# Mutating a minibinder against mRNA interferase HigB

Target, mRNA interferase HigB: MIMRLVANRALLDFSARYHAAEVALQTWRKVVESRAFANFSELRSTFNTVDRVGAFDVFDIGGNKYRIVAAIHFNRQIMYIRHVFTHQEYDAWAP

Starting minibinder: SLLARLLKELFDEILAAVFELLEEAPPAGGMNASLDAAIDAGLEFRRAGGRITVDELIERIARILAPHVPPSETRRRLREAADRARRLVQ

Predicted complex (target, then binder):
Amino acid sequence: MIMRLVANRALLDFSARYHAAEVALQTWRKVVESRAFANFSELRSTFNTVDRVGAFDVFDIGGNKYRIVAAIHFNRQIMYIRHVFTHQEYDAWAP
Amino acid sequence: SLLARLLKELFDEILAAVFELLEEAPPAGGMNASLDAAIDAGLEFRRAGGRITVDELIERIARILAPHVPPSETRRRLREAADRARRLVQ
């Protein structure tokens, strides 16, 4: 069983607005979908900058240029992408 | 196959709509259990390989989410999601 990404369309829509993000986001997606992650510690061993913020896990992508906000259900191996932001958009959303 | 692609897109779009519906609903106890049950229903649908209809899945999810979301709203949003999924495959 491997991690299943829900709302992949969010990555595509963001990439259409910010073309420079496309490679970083698709690289991130491929890594997420390549294996299972039993818990946050396992997730962090692969994505060493990921931070848990309340009910969400926030990924730092493209050398701090982009943020992915996700809700992860480890027992079901489902990751729902809640938001994809530029650094500025994230700062405005989570002051 | 075309069927496999369709079932994947239906699963993805419908579950995205479930997450959105519960996010919009007022916070309430049991919401995580309802989300888990809806995800399980979606996984059953996908494993069934076409033996469970989209309408059957939507009705099950509407019942599961009923404590949080009016069933008529759930049906409306999930039918819209299914329509989007069908367009993505064509």

All structures and outcomes here were predicted by computer, and none was confirmed by experiment.

1. The first mutant carried E23->Q in the binder's helix 1, where the glutamate had formed a salt bridge with target R82. The predicted binding outlook was negative relative to the start, which remained the working design. The mutant could not be placed reliably on HigB. Glutamine kept the length but lacked the charge, probably giving up an attraction with nothing in return.

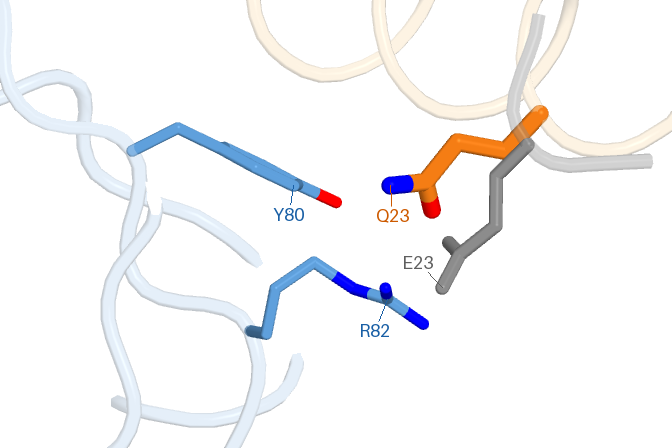
E23->Q beside target Y80 and R82, with the old side chain gray, the new one orange and target residues blue. In every panel, a dashed line is a polar contact in that particular model; the text goes by what most predictions agree on, which may be fewer bonds.

2. L43->R replaced a helix 2 leucine that grazed target R4. Our model suggested that it hindered recognition of the target. No dependable binding geometry emerged, perhaps because the new arginine and target R4 repelled each other.

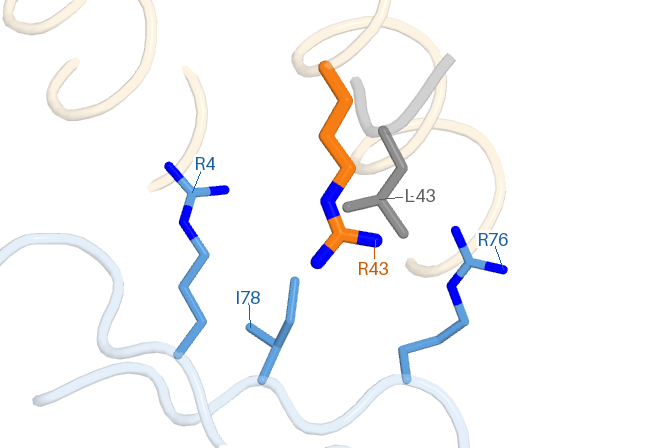
L43->R with target R4, R76 and I78.

3. D12->Y put an aromatic ring in helix 1, where aspartate had brushed target L5 and V6. In this mutant, predicted recognition was poorer. Its placement was uncertain, and either the added bulk or the lost charge could have been responsible.

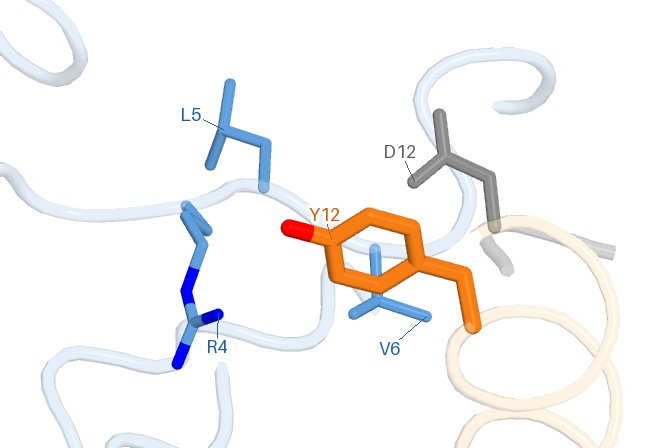
D12->Y with target R4, L5 and V6.

4. L15->P changed a helix 1 leucine that rested against target V6. The computed binding outlook was unfavorable. The model found no convincing complex. Proline lacks the backbone hydrogen needed for helical hydrogen bonding, so it may have distorted the helix as well as removing a hydrophobic contact.

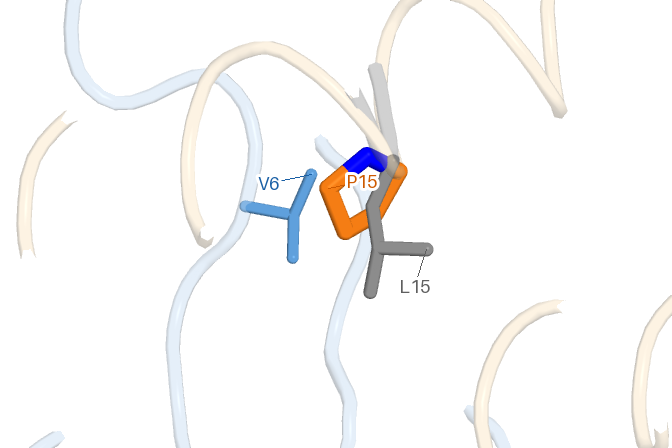
L15->P overlaid on the earlier design's pose, with target V6.

5. E20->W introduced tryptophan in helix 1, where glutamate had lightly touched target Y80. The model suggested that the mutation impaired recognition. With no trustworthy pose, there were no new contacts to explain why.

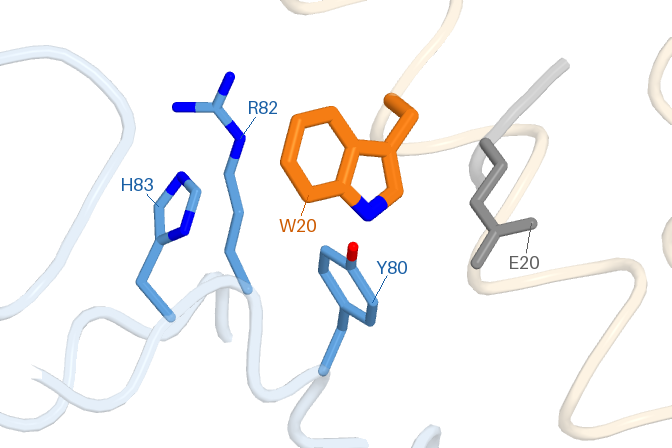
E20->W with target Y80, R82 and H83.

6. E20->D shortened the same side chain beside target Y80 while keeping its charge. Recognition was predicted to be poorer in this mutant. Its docking was unresolved, but the result hinted that a negative charge alone was insufficient here and that reach mattered too.

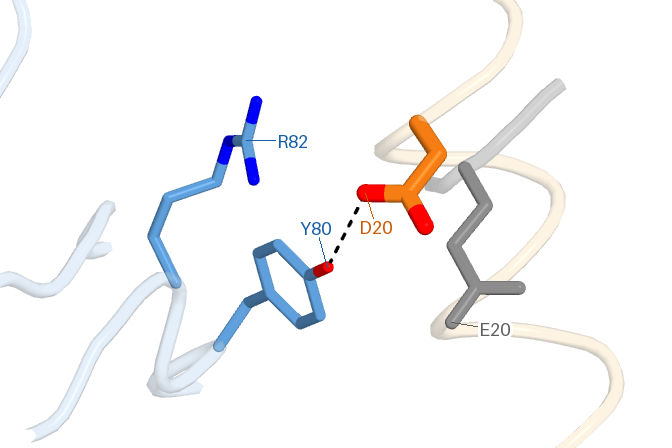
E20->D with target Y80 and R82.

7. E23->D shortened the acid that paired with target R82. The modelled outlook for binding was negative. No reliable arrangement was found. Aspartate may have reached the arginine less easily while offering no extra packing to compensate.

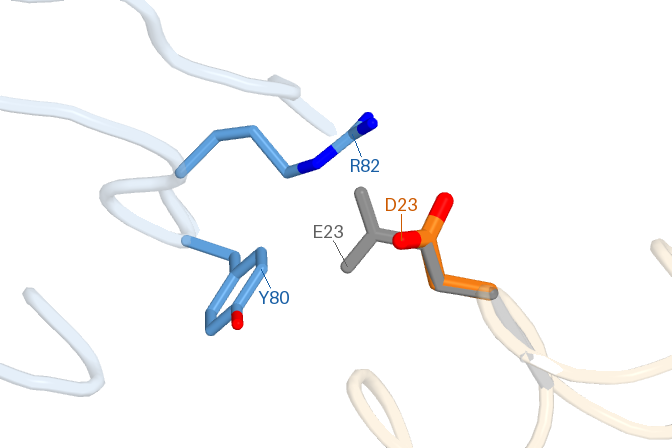
E23->D overlaid on the earlier design's pose, with target Y80 and R82.

8. I39->R replaced a helix 2 isoleucine that lay against target R76. Our model indicated that this hampered recognition. The binder's position became uncertain, plausibly because a nonpolar neighbor of the target arginine had become a like charge.

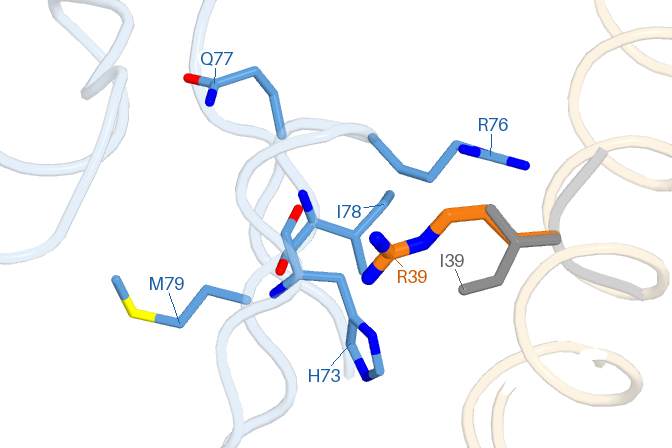
I39->R overlaid on the earlier design's pose, with target H73, R76 and I78.

9. L43->Y exchanged the leucine at the edge of target R4 for tyrosine. In this mutant, computed recognition was weaker. The complex was too uncertain to show a cause, though the ring, like arginine before it, may have been too large for the site.

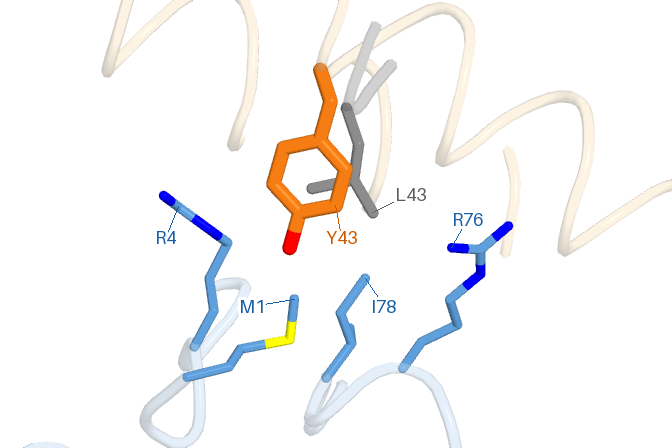
L43->Y with target M1, R4, R76 and I78.

10. E20->F placed phenylalanine where glutamate had skimmed target Y80. The binding outlook was predicted to be negative, so the start was still the working design. No clear pose formed. Together with the tryptophan and aspartate mutants, this suggested that the position needed both the length and the charge of glutamate.

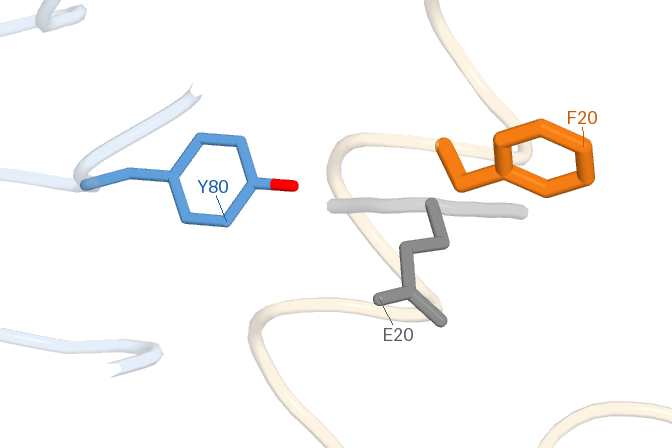
E20->F with target Y80.

11. E23->Y substituted tyrosine for the glutamate salt-bridged to target R82. Our model suggested that it greatly enhanced recognition, and this mutant became the working design. Y23 packed against target F56, Y80 and R82. Binder E20 now lay against target Y80 and took over the salt bridge to R82, while binder D36 gained contact with target H73. The ring probably covered an aromatic patch that glutamate, glutamine and aspartate could not, while the target arginine still had an acidic partner.

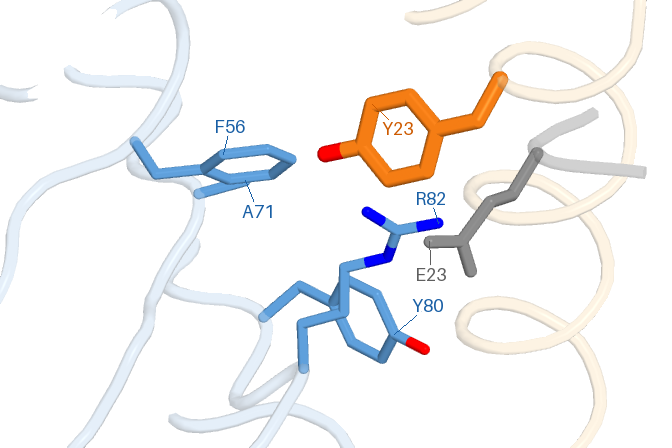
E23->Y with target F56, A71, Y80 and R82.

12. R46->E reversed the charge of a helix 2 arginine that sat close to target R4. In this mutant, predicted recognition was better, and the mutation joined Y23 in the working design. Both E46 and binder D12 formed salt bridges with target R4. Turning a repulsion into an attraction was the likely benefit.

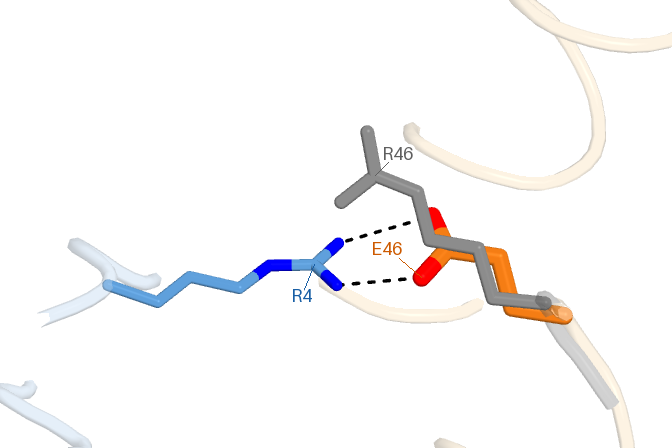
R46->E with target R4.

13. D12->N neutralized the aspartate that now paired with target R4. The expected effect on binding was negative. N12 only brushed target R4, L5, V6 and A7. Binder A16 gained contact with target A7, but binder E20 lost its bridge to target R82. Since asparagine is about the size of aspartate, the lost charge pairing seemed the likeliest cause.

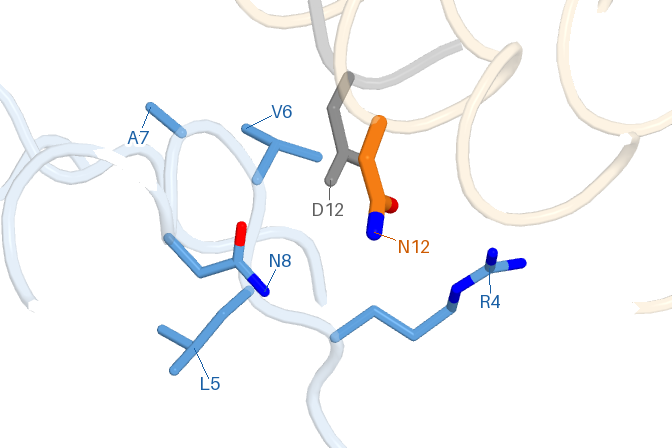
D12->N with target R4, L5, V6, A7 and N8.

14. L35->D put an acid in helix 2, where leucine had leaned on target H73. The model suggested that recognition was essentially unaffected, and the mutation was not kept. D35 still lay against that histidine. Binder F19 gained packing there, while binder D36 lost both its packing and its hydrogen bond to it, so the changes may have offset each other.

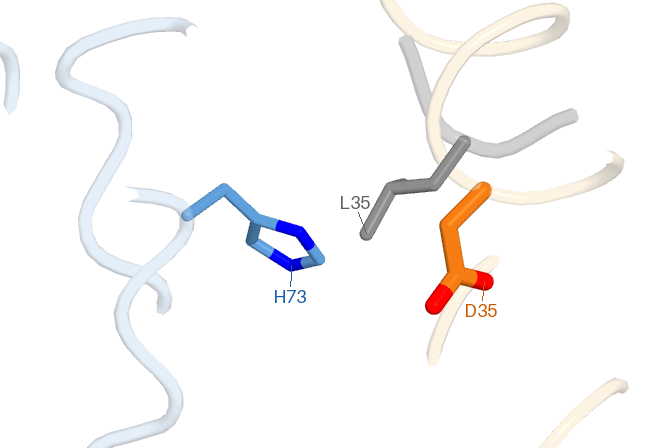
L35->D with target H73.

15. E46->V removed the helix 2 glutamate that bridged to target R4. Modelled recognition was poorer in this mutant. Valine made no lasting contact with HigB, and binder D12 also lost its bridge to target R4. This implied that glutamate contributed an attraction of its own, beyond relieving the original arginine's repulsion.

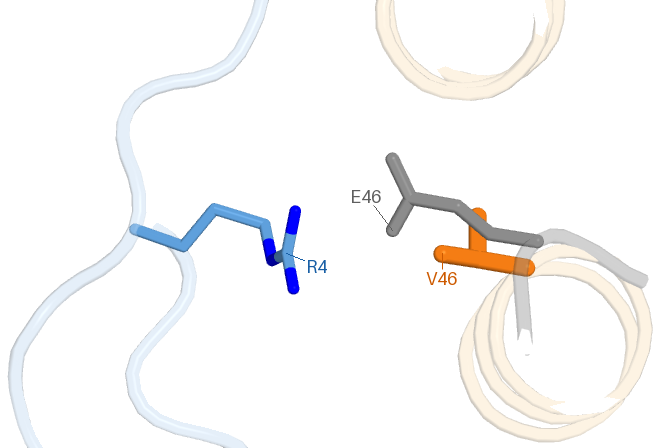
E46->V with target R4.

16. D12->W exchanged the helix 1 acid paired with target R4 for tryptophan. The predicted binding outlook was strongly negative. W12 pressed against target R4 and V6, but the binder shifted and its Y23 lost contact with target Y80. Beyond costing a salt bridge, the bulky ring apparently disturbed packing elsewhere in the interface.

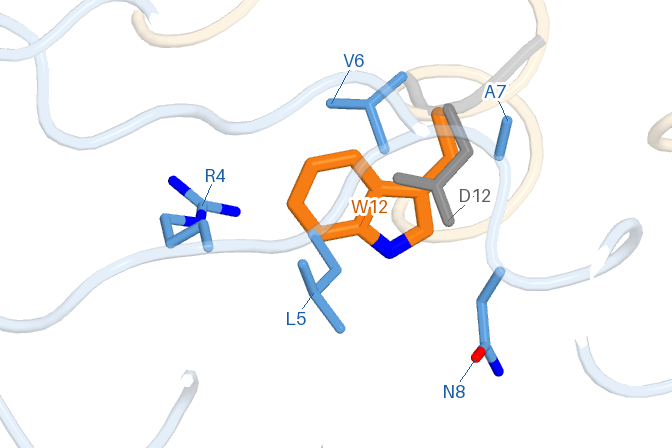
D12->W with target R4, L5, V6, A7 and N8.

17. A16->L enlarged a helix 1 alanine that sat against target Y80. Our model suggested that this severely hindered recognition. L16 contacted target A7 and Y80, while binder E20 lost its packing against that tyrosine. Leucine probably crowded a spot where alanine let the helix approach closely.

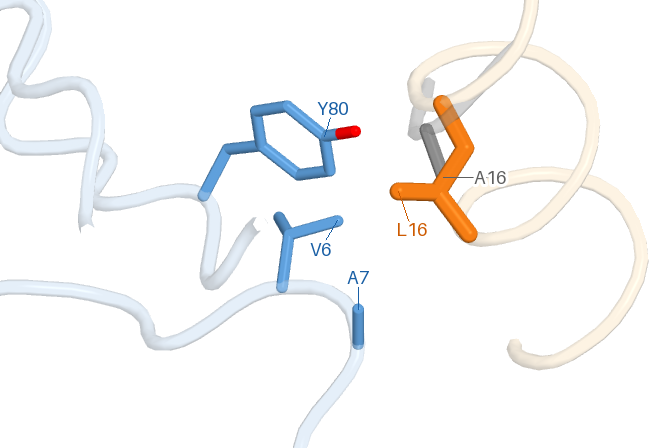
A16->L with target V6, A7 and Y80.

18. L35->A trimmed the leucine that rested on target H73. In this mutant, recognition was predicted to be better, and it became the working design. A35 hardly reached the histidine, which now packed against binder F19. Binder D36 lost its hydrogen bond and packing with target H73, and binder D12 lost its bridge to target R4. The contacts did not fully explain the gain, as aspartate had caused a similar rearrangement around the histidine. Alanine may have made room without the cost of partly burying a charge.

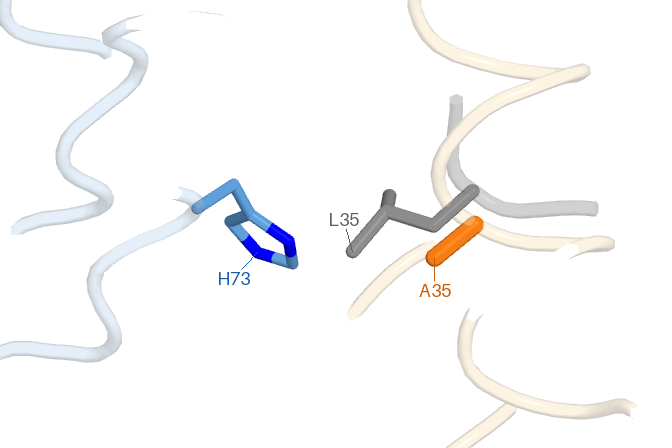
L35->A with target H73.

The best design combined E23->Y, R46->E and L35->A. Its predicted binding was far better than that of the start, and its interface was modelled with confidence.

Final sequence: SLLARLLKELFDEILAAVFELLYEAPPAGGMNASADAAIDAGLEFERAGGRITVDELIERIARILAPHVPPSETRRRLREAADRARRLVQ

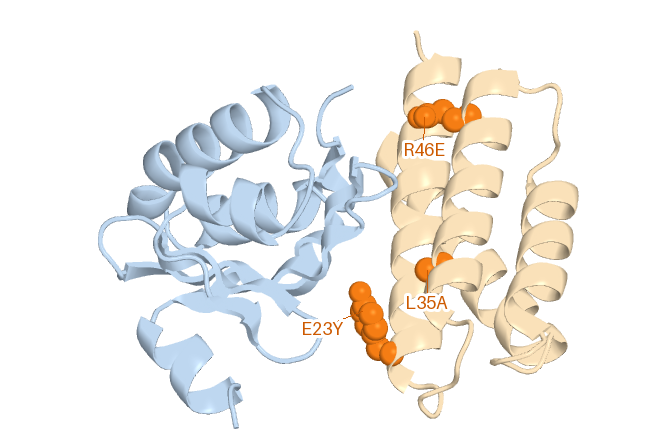
The final complex, with the target pale blue, the binder pale orange and side chains that differ from the start as orange spheres.

On binder helix 1, the predictions favored aromatic side chains lying across HigB's strands: F11 on target R4 and I78, F19 on target H73 and Y80, and especially Y23 on target F56, Y80 and R82. They also favored a small residue at binder position 16 and glutamate at 20, which hydrogen-bonded to target Y80 and paired with R82.

On helix 2, they favored acids facing the target's arginines, with binder E46 paired to target R4 and binder D40 to target R76. Binder D36 hydrogen-bonded to target N75 and lay against R76. Nonpolar packing came from binder I39, against target H73, R76 and I78, and from L88 in binder helix 4, against target R9. Alanine was the best residue tried at binder position 35.

The predictions argued against placing positive charges near target R4 or R76. Within the binder, they also disfavored proline at 15, larger side chains at 12, 16 or 43, aromatic or shorter residues at 20, and loss of the acid at 12 or 46, even though the D12 salt bridge was absent from the final model.